Stepwise editing of a minibinder against an acyl-CoA thioester hydrolase

The target is an acyl-CoA thioester hydrolase from Spongiibacteraceae.

Target sequence: MAQKPDPRLLQAETYPFTLNIDTQFGDMDAYAHLNNLAIAGFYESARARMQLHISGRNDFFKADSADKILLIEVRLQYLAEGHYPEPVEVRTGIGHIGNSSYRLHQALFQQDRCIGLCEAVMIYTLHGKPTTIPHDIRQQLESQRIVNFESNPMVSD

Starting binder sequence: SDDGEVEGTVTLRFKLPPVDDGGDFKLKMKEEVDADDPDEARVDRSVVEYLMSKLQRNAALLADAN

The two are predicted to dock like this:
Amino acid sequence: MAQKPDPRLLQAETYPFTLNIDTQFGDMDAYAHLNNLAIAGFYESARARMQLHISGRNDFFKADSADKILLIEVRLQYLAEGHYPEPVEVRTGIGHIGNSSYRLHQALFQQDRCIGLCEAVMIYTLHGKPTTIPHDIRQQLESQRIVNFESNPMVSD
Amino acid sequence: SDDGEVEGTVTLRFKLPPVDDGGDFKLKMKEEVDADDPDEARVDRSVVEYLMSKLQRNAALLADAN
């Protein structure tokens, strides 16, 4: 039996951070649906935008940056097909925050319908080593938590 | 798929093991396919390959620092 997502994750108001993306012609597959790789890219763009938001830094993605936030786990659920040319909305919020890592919850909406979900785990590193999340970044992560969840599972690290 | 009752749910999970006291980072691929309609849910290999490549690069960066 397929495990159904928690219904609260399907609600846009669960997520405080929003990115609207105009779909492109190249996002279509041969059957006029948004292709699954394009969909994975929408989540990635939203994670990158949130990373800029929580850090307040434009240099976070430069190759010579001493600290980096790296993706170490991703889970995607494709719930319904999306279509070009309608825009999509990626909603993002923070779940569990560990010492050096944090979990993001994302939902993809089109025309007010949740068409997919993504969970990601990010790890903060300094000189490539997992390192305690700086206080200012942690405060920003706390301000972007998913709502209506009292506690989140601990992520070991 | 139609009004949300027929869903092609594909769960892909890629996880790096946590750093431990001398253990190696190994990329663990867990591919889970959940489908309520067997004709709808399929793993998109291009998505898996893209994510695996990204996670493998991150694993290499972490291993080099340790």

All structures and changes in binding described here are computational predictions, not experimental observations.

The first step applies F14V/D44S to the binder, and predicted binding is essentially unchanged. F14, on the first strand, only grazes target I72 and E73, and valine makes no lasting contact. In the helix, serine gives up the hydrogen bond from D44 to target N36, while binder V43 moves against that residue, perhaps compensating. The starting design remains the incumbent.

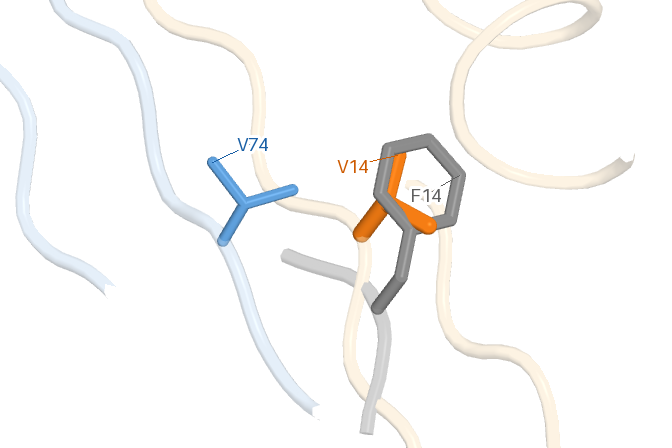
F14V near target V74, with the old side chain in gray, the new one in orange and target residues in blue. Only one of the repeated predictions is pictured each time, with dashes for its possible hydrogen bonds; the text goes by what most predictions agree on, which may be fewer bonds.

E7I/D44M is predicted to improve binding and becomes the incumbent. The pose shifts: where E7 touched only target L79, isoleucine also lies against Y78 and forms a backbone hydrogen bond with it. Methionine leaves target N36 for the same tyrosine. Two nonpolar side chains plausibly suit this aromatic patch better than two acids, though their contributions cannot be separated.

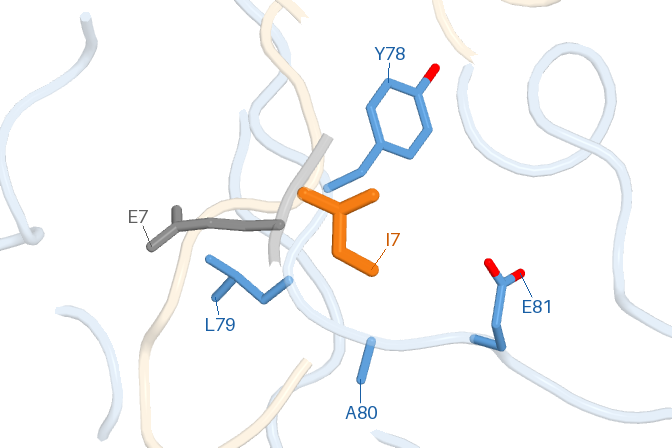
E7I beside target Y78, L79 and A80, with the old binder laid onto the new pose.

With F14K/D36E, the predicted effect is strongly negative, and the binder can no longer be placed reliably. In the incumbent, F14 rests on target I72 and pairs with its backbone, whereas binder D36 only brushes target M1. A charge beside the nonpolar I72 is the likelier cause.

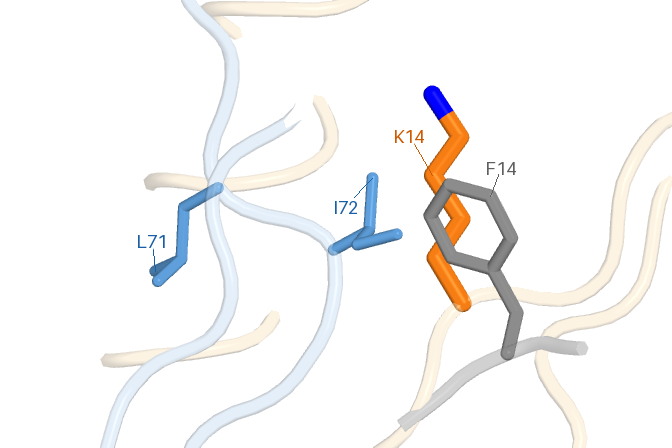
F14K with target L71 and I72.

I7K/V43L scores level with the incumbent and is not retained. Lysine keeps the backbone bond to target Y78 and the contact with L79, but loses side-chain packing on Y78. Leucine meets target N36 less closely than valine did. Position 7 seems tolerant, perhaps because backbone pairing does not require a particular side chain.

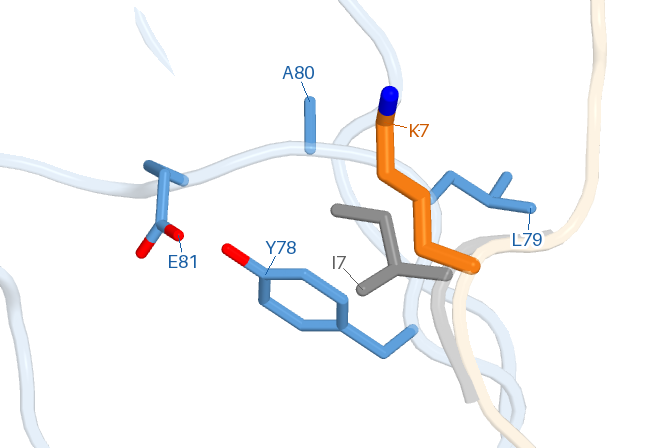
I7K alongside target Y78, L79 and A80.

R13H/L16K is expected to hurt binding, and leaves the pose uncertain. Binder R13 lay against target E73, and L16 against I72. Histidine is shorter than arginine and mostly neutral, so it may suit the acid less well, while lysine brings charge to a nonpolar contact. Either could be responsible.

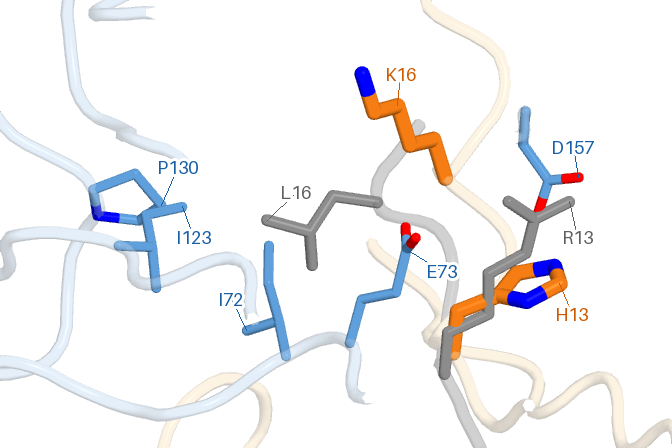
R13H/L16K near target I72 and E73.

The step S1Y/L62Y scores below the incumbent. The terminal tyrosine gains packing on target L79 and R113, which serine hardly reached. At binder position 62, however, leucine's contacts with target L70 and P130 give way to one with G128, suggesting that the larger ring fits this nonpolar site poorly.

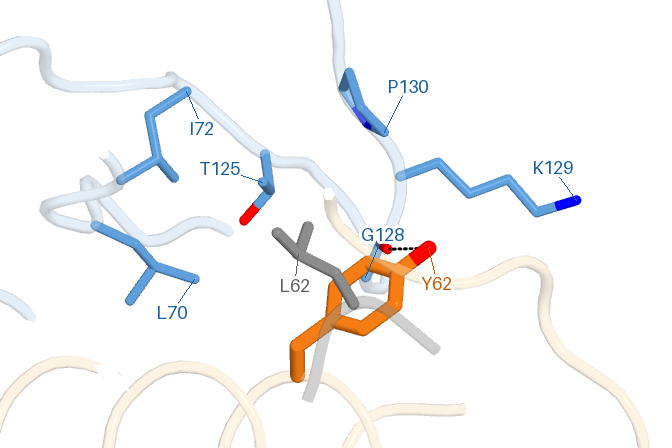
L62Y among target L70, G128 and P130.

T11A/L55A is predicted to impair binding, and no dependable pose emerges. Binder T11 sat against target R75, and L55 covered L71 and I72. Alanine's lone methyl group probably cannot supply the same packing, and threonine is also better suited to a strand.

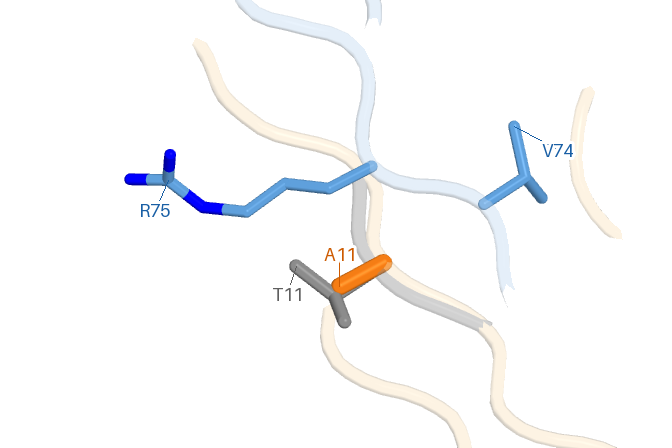
T11A beside target V74 and R75.

For L51I/L62K, the predicted effect is negative, with the binder's placement unresolved. The two helix leucines contacted nonpolar target residues, L51 meeting V74 and L62 meeting L70 and P130. Isoleucine branches near the backbone, which is less favorable in a helix, and lysine introduces charge. Both replacements of L62 accompany a decline, although neither is tested alone.

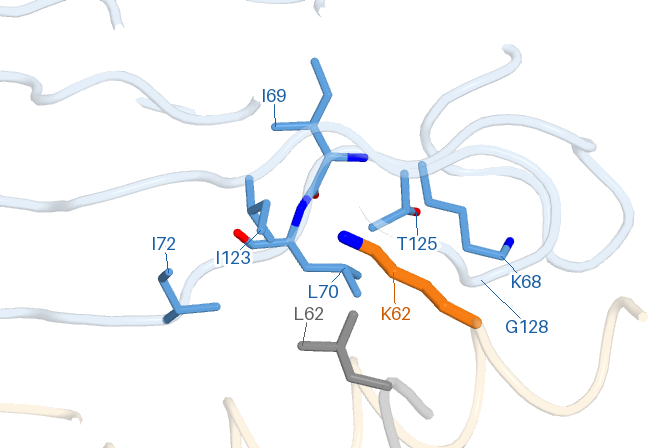
L62K near target L70 and I72, with the variant laid onto the earlier design's pose.

D36P/L61M makes no appreciable difference to predicted binding, so the incumbent stands. Proline loses the binder loop's faint contact with target M1. Methionine reaches target K68 and L70, where leucine only skimmed L70. These peripheral contacts appear to matter little.

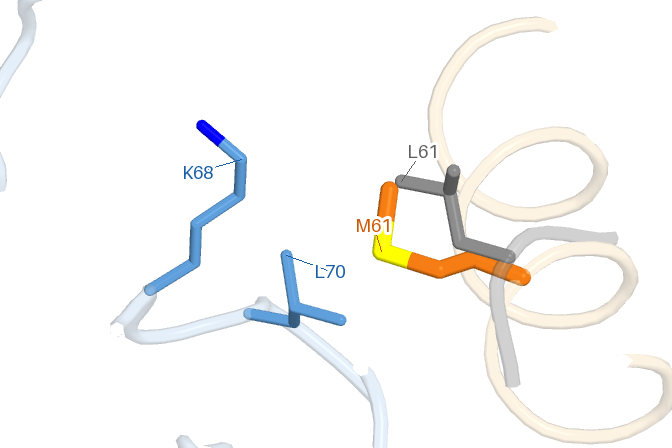
L61M next to target K68 and L70.

G8A/F14L is expected to help greatly and is carried forward. Both binder positions keep their backbone bonds, 8 with target Y78 and 14 with I72, and leucine lies on I72 as phenylalanine did. Binder M44 replaces V43 against target N36. Such similar contacts do not explain so large a gain. Alanine may stiffen the strand, or leucine may fit better within the binder's own fold.

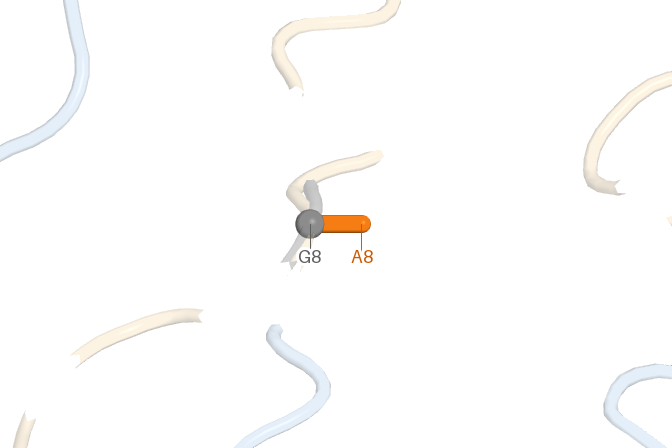
G8A, with no target residue close enough to be drawn.

V10E/D34Y scores far below the new incumbent and yields no trustworthy pose. Binder V10 paired with the backbone of target L76, while D34 scarcely met target M1 and A2. Replacing a nonpolar, strand-favoring residue with an acid may disrupt the pairing, though the tyrosine could also contribute.

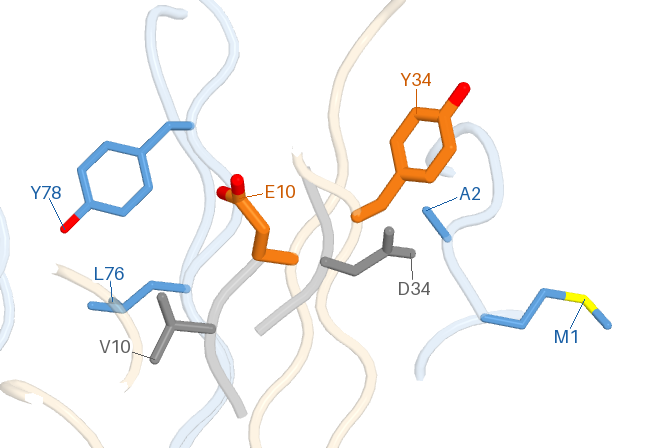
V10E/D34Y near target M1, A2, L76 and Y78, with the variant laid onto the earlier design's pose.

L12E/L14M is predicted to impair binding severely. The backbone bonds to target V74 and I72 survive, and methionine still rests on I72. Farther away, binder A65 and N66 lose their hydrogen bonds to target K129 and G128. Glutamate beside the nonpolar V74 may be costly even when the strands remain paired.

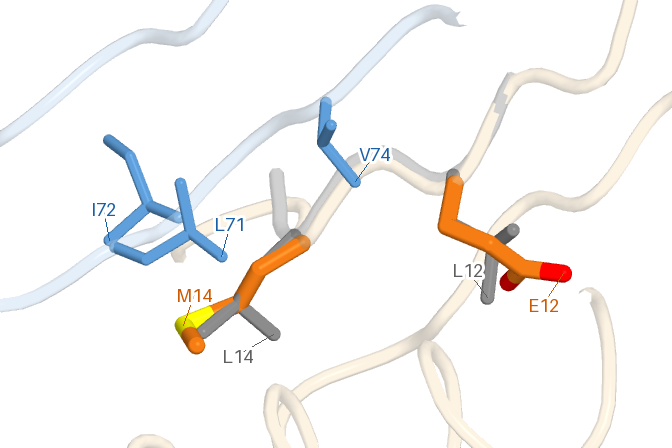
L12E/L14M opposite target L71, I72 and V74.

The predicted effect of I7V/K54R is neutral, and neither edit is kept. Valine retains the backbone bond to target Y78 and packing on L79, but no longer packs against Y78 or A80. Arginine preserves lysine's salt bridge with target E44, suggesting that either positive side chain can serve here.

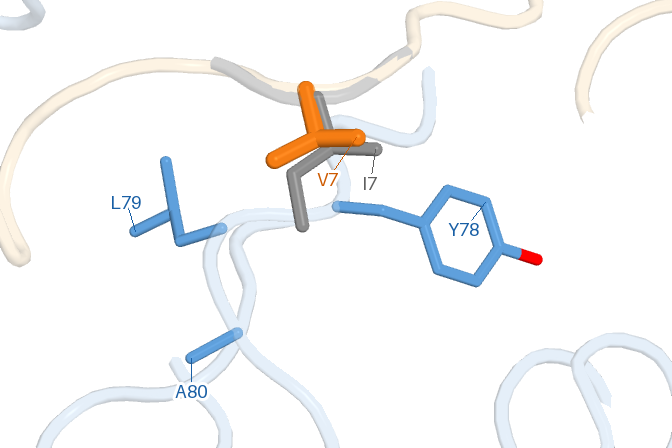
I7V beside target Y78, L79 and A80.

V43G/L51H scores above the incumbent and replaces it. Valine made only glancing contact with target N36, whereas the glycine backbone forms a hydrogen bond to it. Histidine meets target V74 as leucine did. The binder helix also gains packing, with S46 on target L37, Y50 on E44, and K54 on L71 instead of E44. Removing the side chain at 43 may let the helix settle closer, but neither edit is isolated.

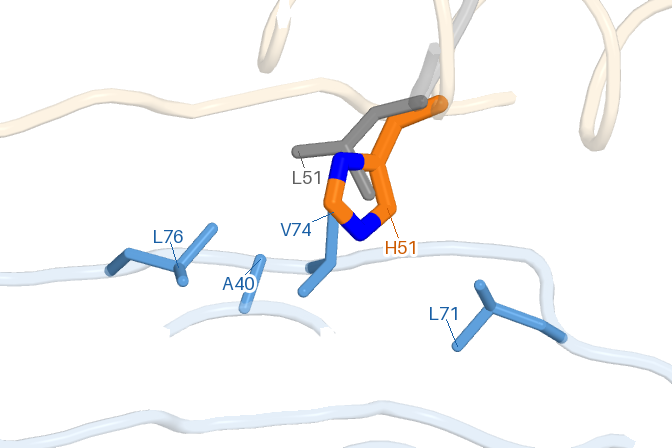
L51H among target A40, L71, V74 and L76.

V10T/L14Y is expected to hurt badly. Backbone pairing with target L76 and I72 persists, as does packing on I72, but binder S46 loses target L37 and N66 loses its bond to G128. Both edits add a hydroxyl group to a previously nonpolar position, which may be unfavorable if it becomes buried.

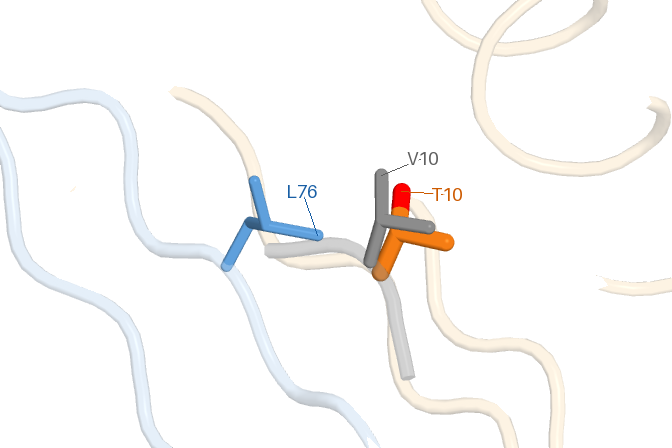
V10T opposite target L76.

T11N/R13W is predicted to impair binding. Asparagine still touches target R75 and tryptophan touches E73, but arginine's salt bridge to E73 is gone, and binder T9 loses contact with target Q77. Aromatic bulk appears not to replace the charge pairing, although asparagine's weaker strand preference may also matter.

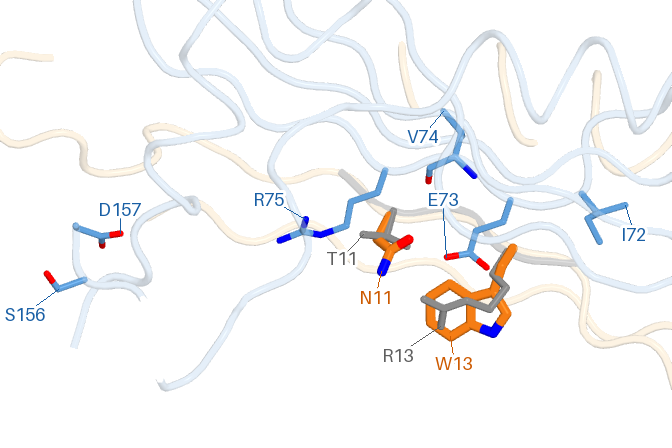
T11N/R13W facing target E73 and R75.

For L12K/L55M, the predicted effect is large and negative. Methionine extends leucine's contacts from target L71 and I72 to E73 and V74 as well. Lysine keeps the backbone bond to V74 but loses the packing against it. With both charges at binder position 12 now accompanying steep declines, a nonpolar side chain seems preferred there.

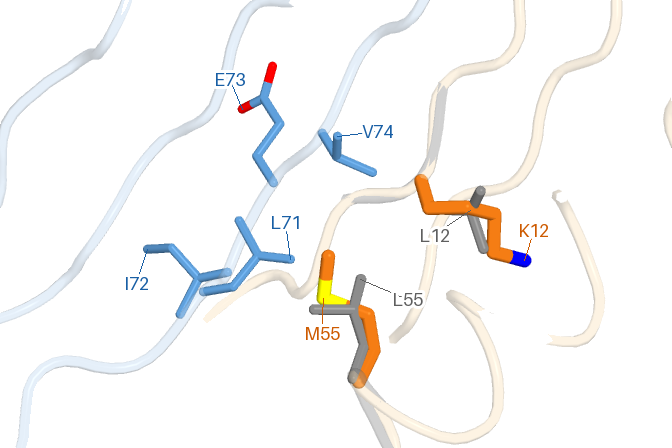
L12K/L55M along target L71, I72, E73 and V74.

V6F/I7M scores below the incumbent. Binder V6 nestled against target A2, P5 and L79, whereas phenylalanine only skims Q77, Y78 and L79. Methionine keeps isoleucine's contacts and adds target E81. Since position 7 has tolerated other changes, the lost packing at position 6 is the more plausible cause.

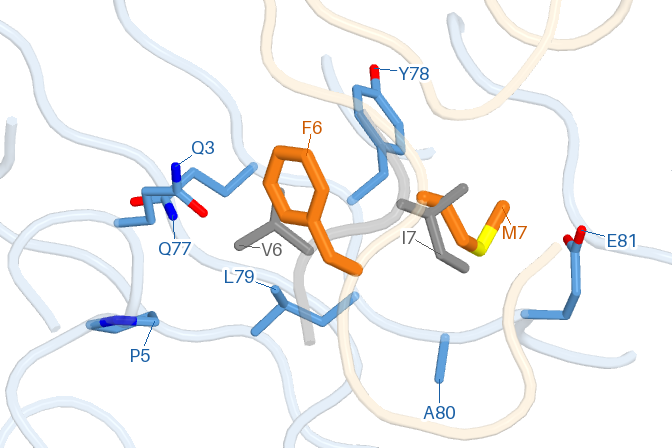
V6F/I7M near target P5, Y78, L79 and E81.

V10G/R13N is expected to hurt severely, and the binder strand slips out of register. Position 10 pairs with target Y78 instead of L76, and binder I7 loses its bond to Y78. Asparagine meets target R75, abandoning arginine's salt bridge with E73. A more flexible backbone and a missing charge pair could both loosen the alignment.

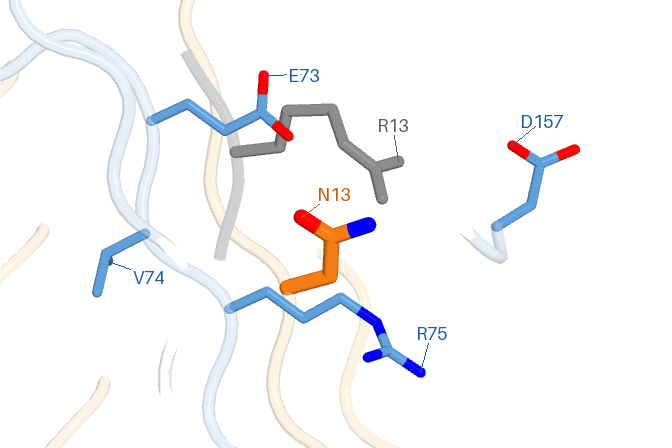
R13N near target E73 and R75, with the old binder laid onto the new pose.

The best design overall carries E7I/G8A/F14L/V43G/D44M/L51H. Its predicted binding is far better than that of the starting design, and its interface is modelled with confidence.

Final binder sequence: SDDGEVIATVTLRLKLPPVDDGGDFKLKMKEEVDADDPDEARGMRSVVEYHMSKLQRNAALLADAN

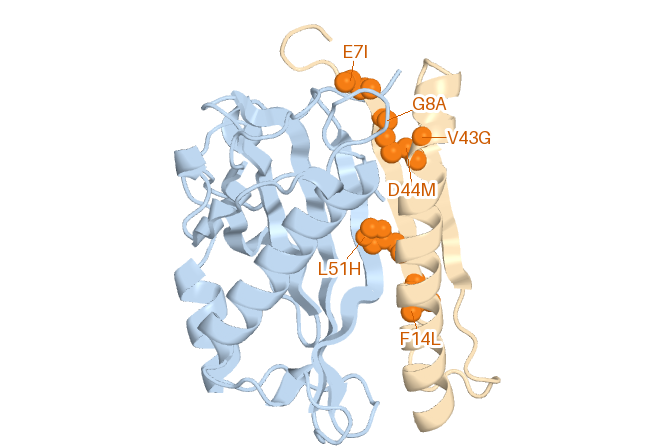
The final complex, with the target in pale blue, the binder in pale orange and the side chains that differ from the start as orange spheres.

The predictions favor a binder that pairs a strand with target I72, V74, L76 and Y78 and lays a helix alongside. On the binder strand, they favor alanine at 8 and aliphatic side chains at 10, 12 and 14, here valine, leucine and leucine. Threonine at 11 suits target R75, and arginine at 13 complements E73. Valine fits at 6, while 7 is more permissive.

On the binder helix, the favored combination is glycine at 43 against target N36, methionine at 44 against Y78, and histidine at 51 against V74. Y50 and a positive side chain at 54 engage target E44, and leucines at 55 and 62 cover the nonpolar stretch from target L70 to I72, along with P130.

The predictions disfavor charge at binder positions 10, 12 and 14, replacing V10 or R13, and trading the compact nonpolar side chains at 6 and 62 for rings. Because every step combines two edits, these preferences remain inferences from pairs.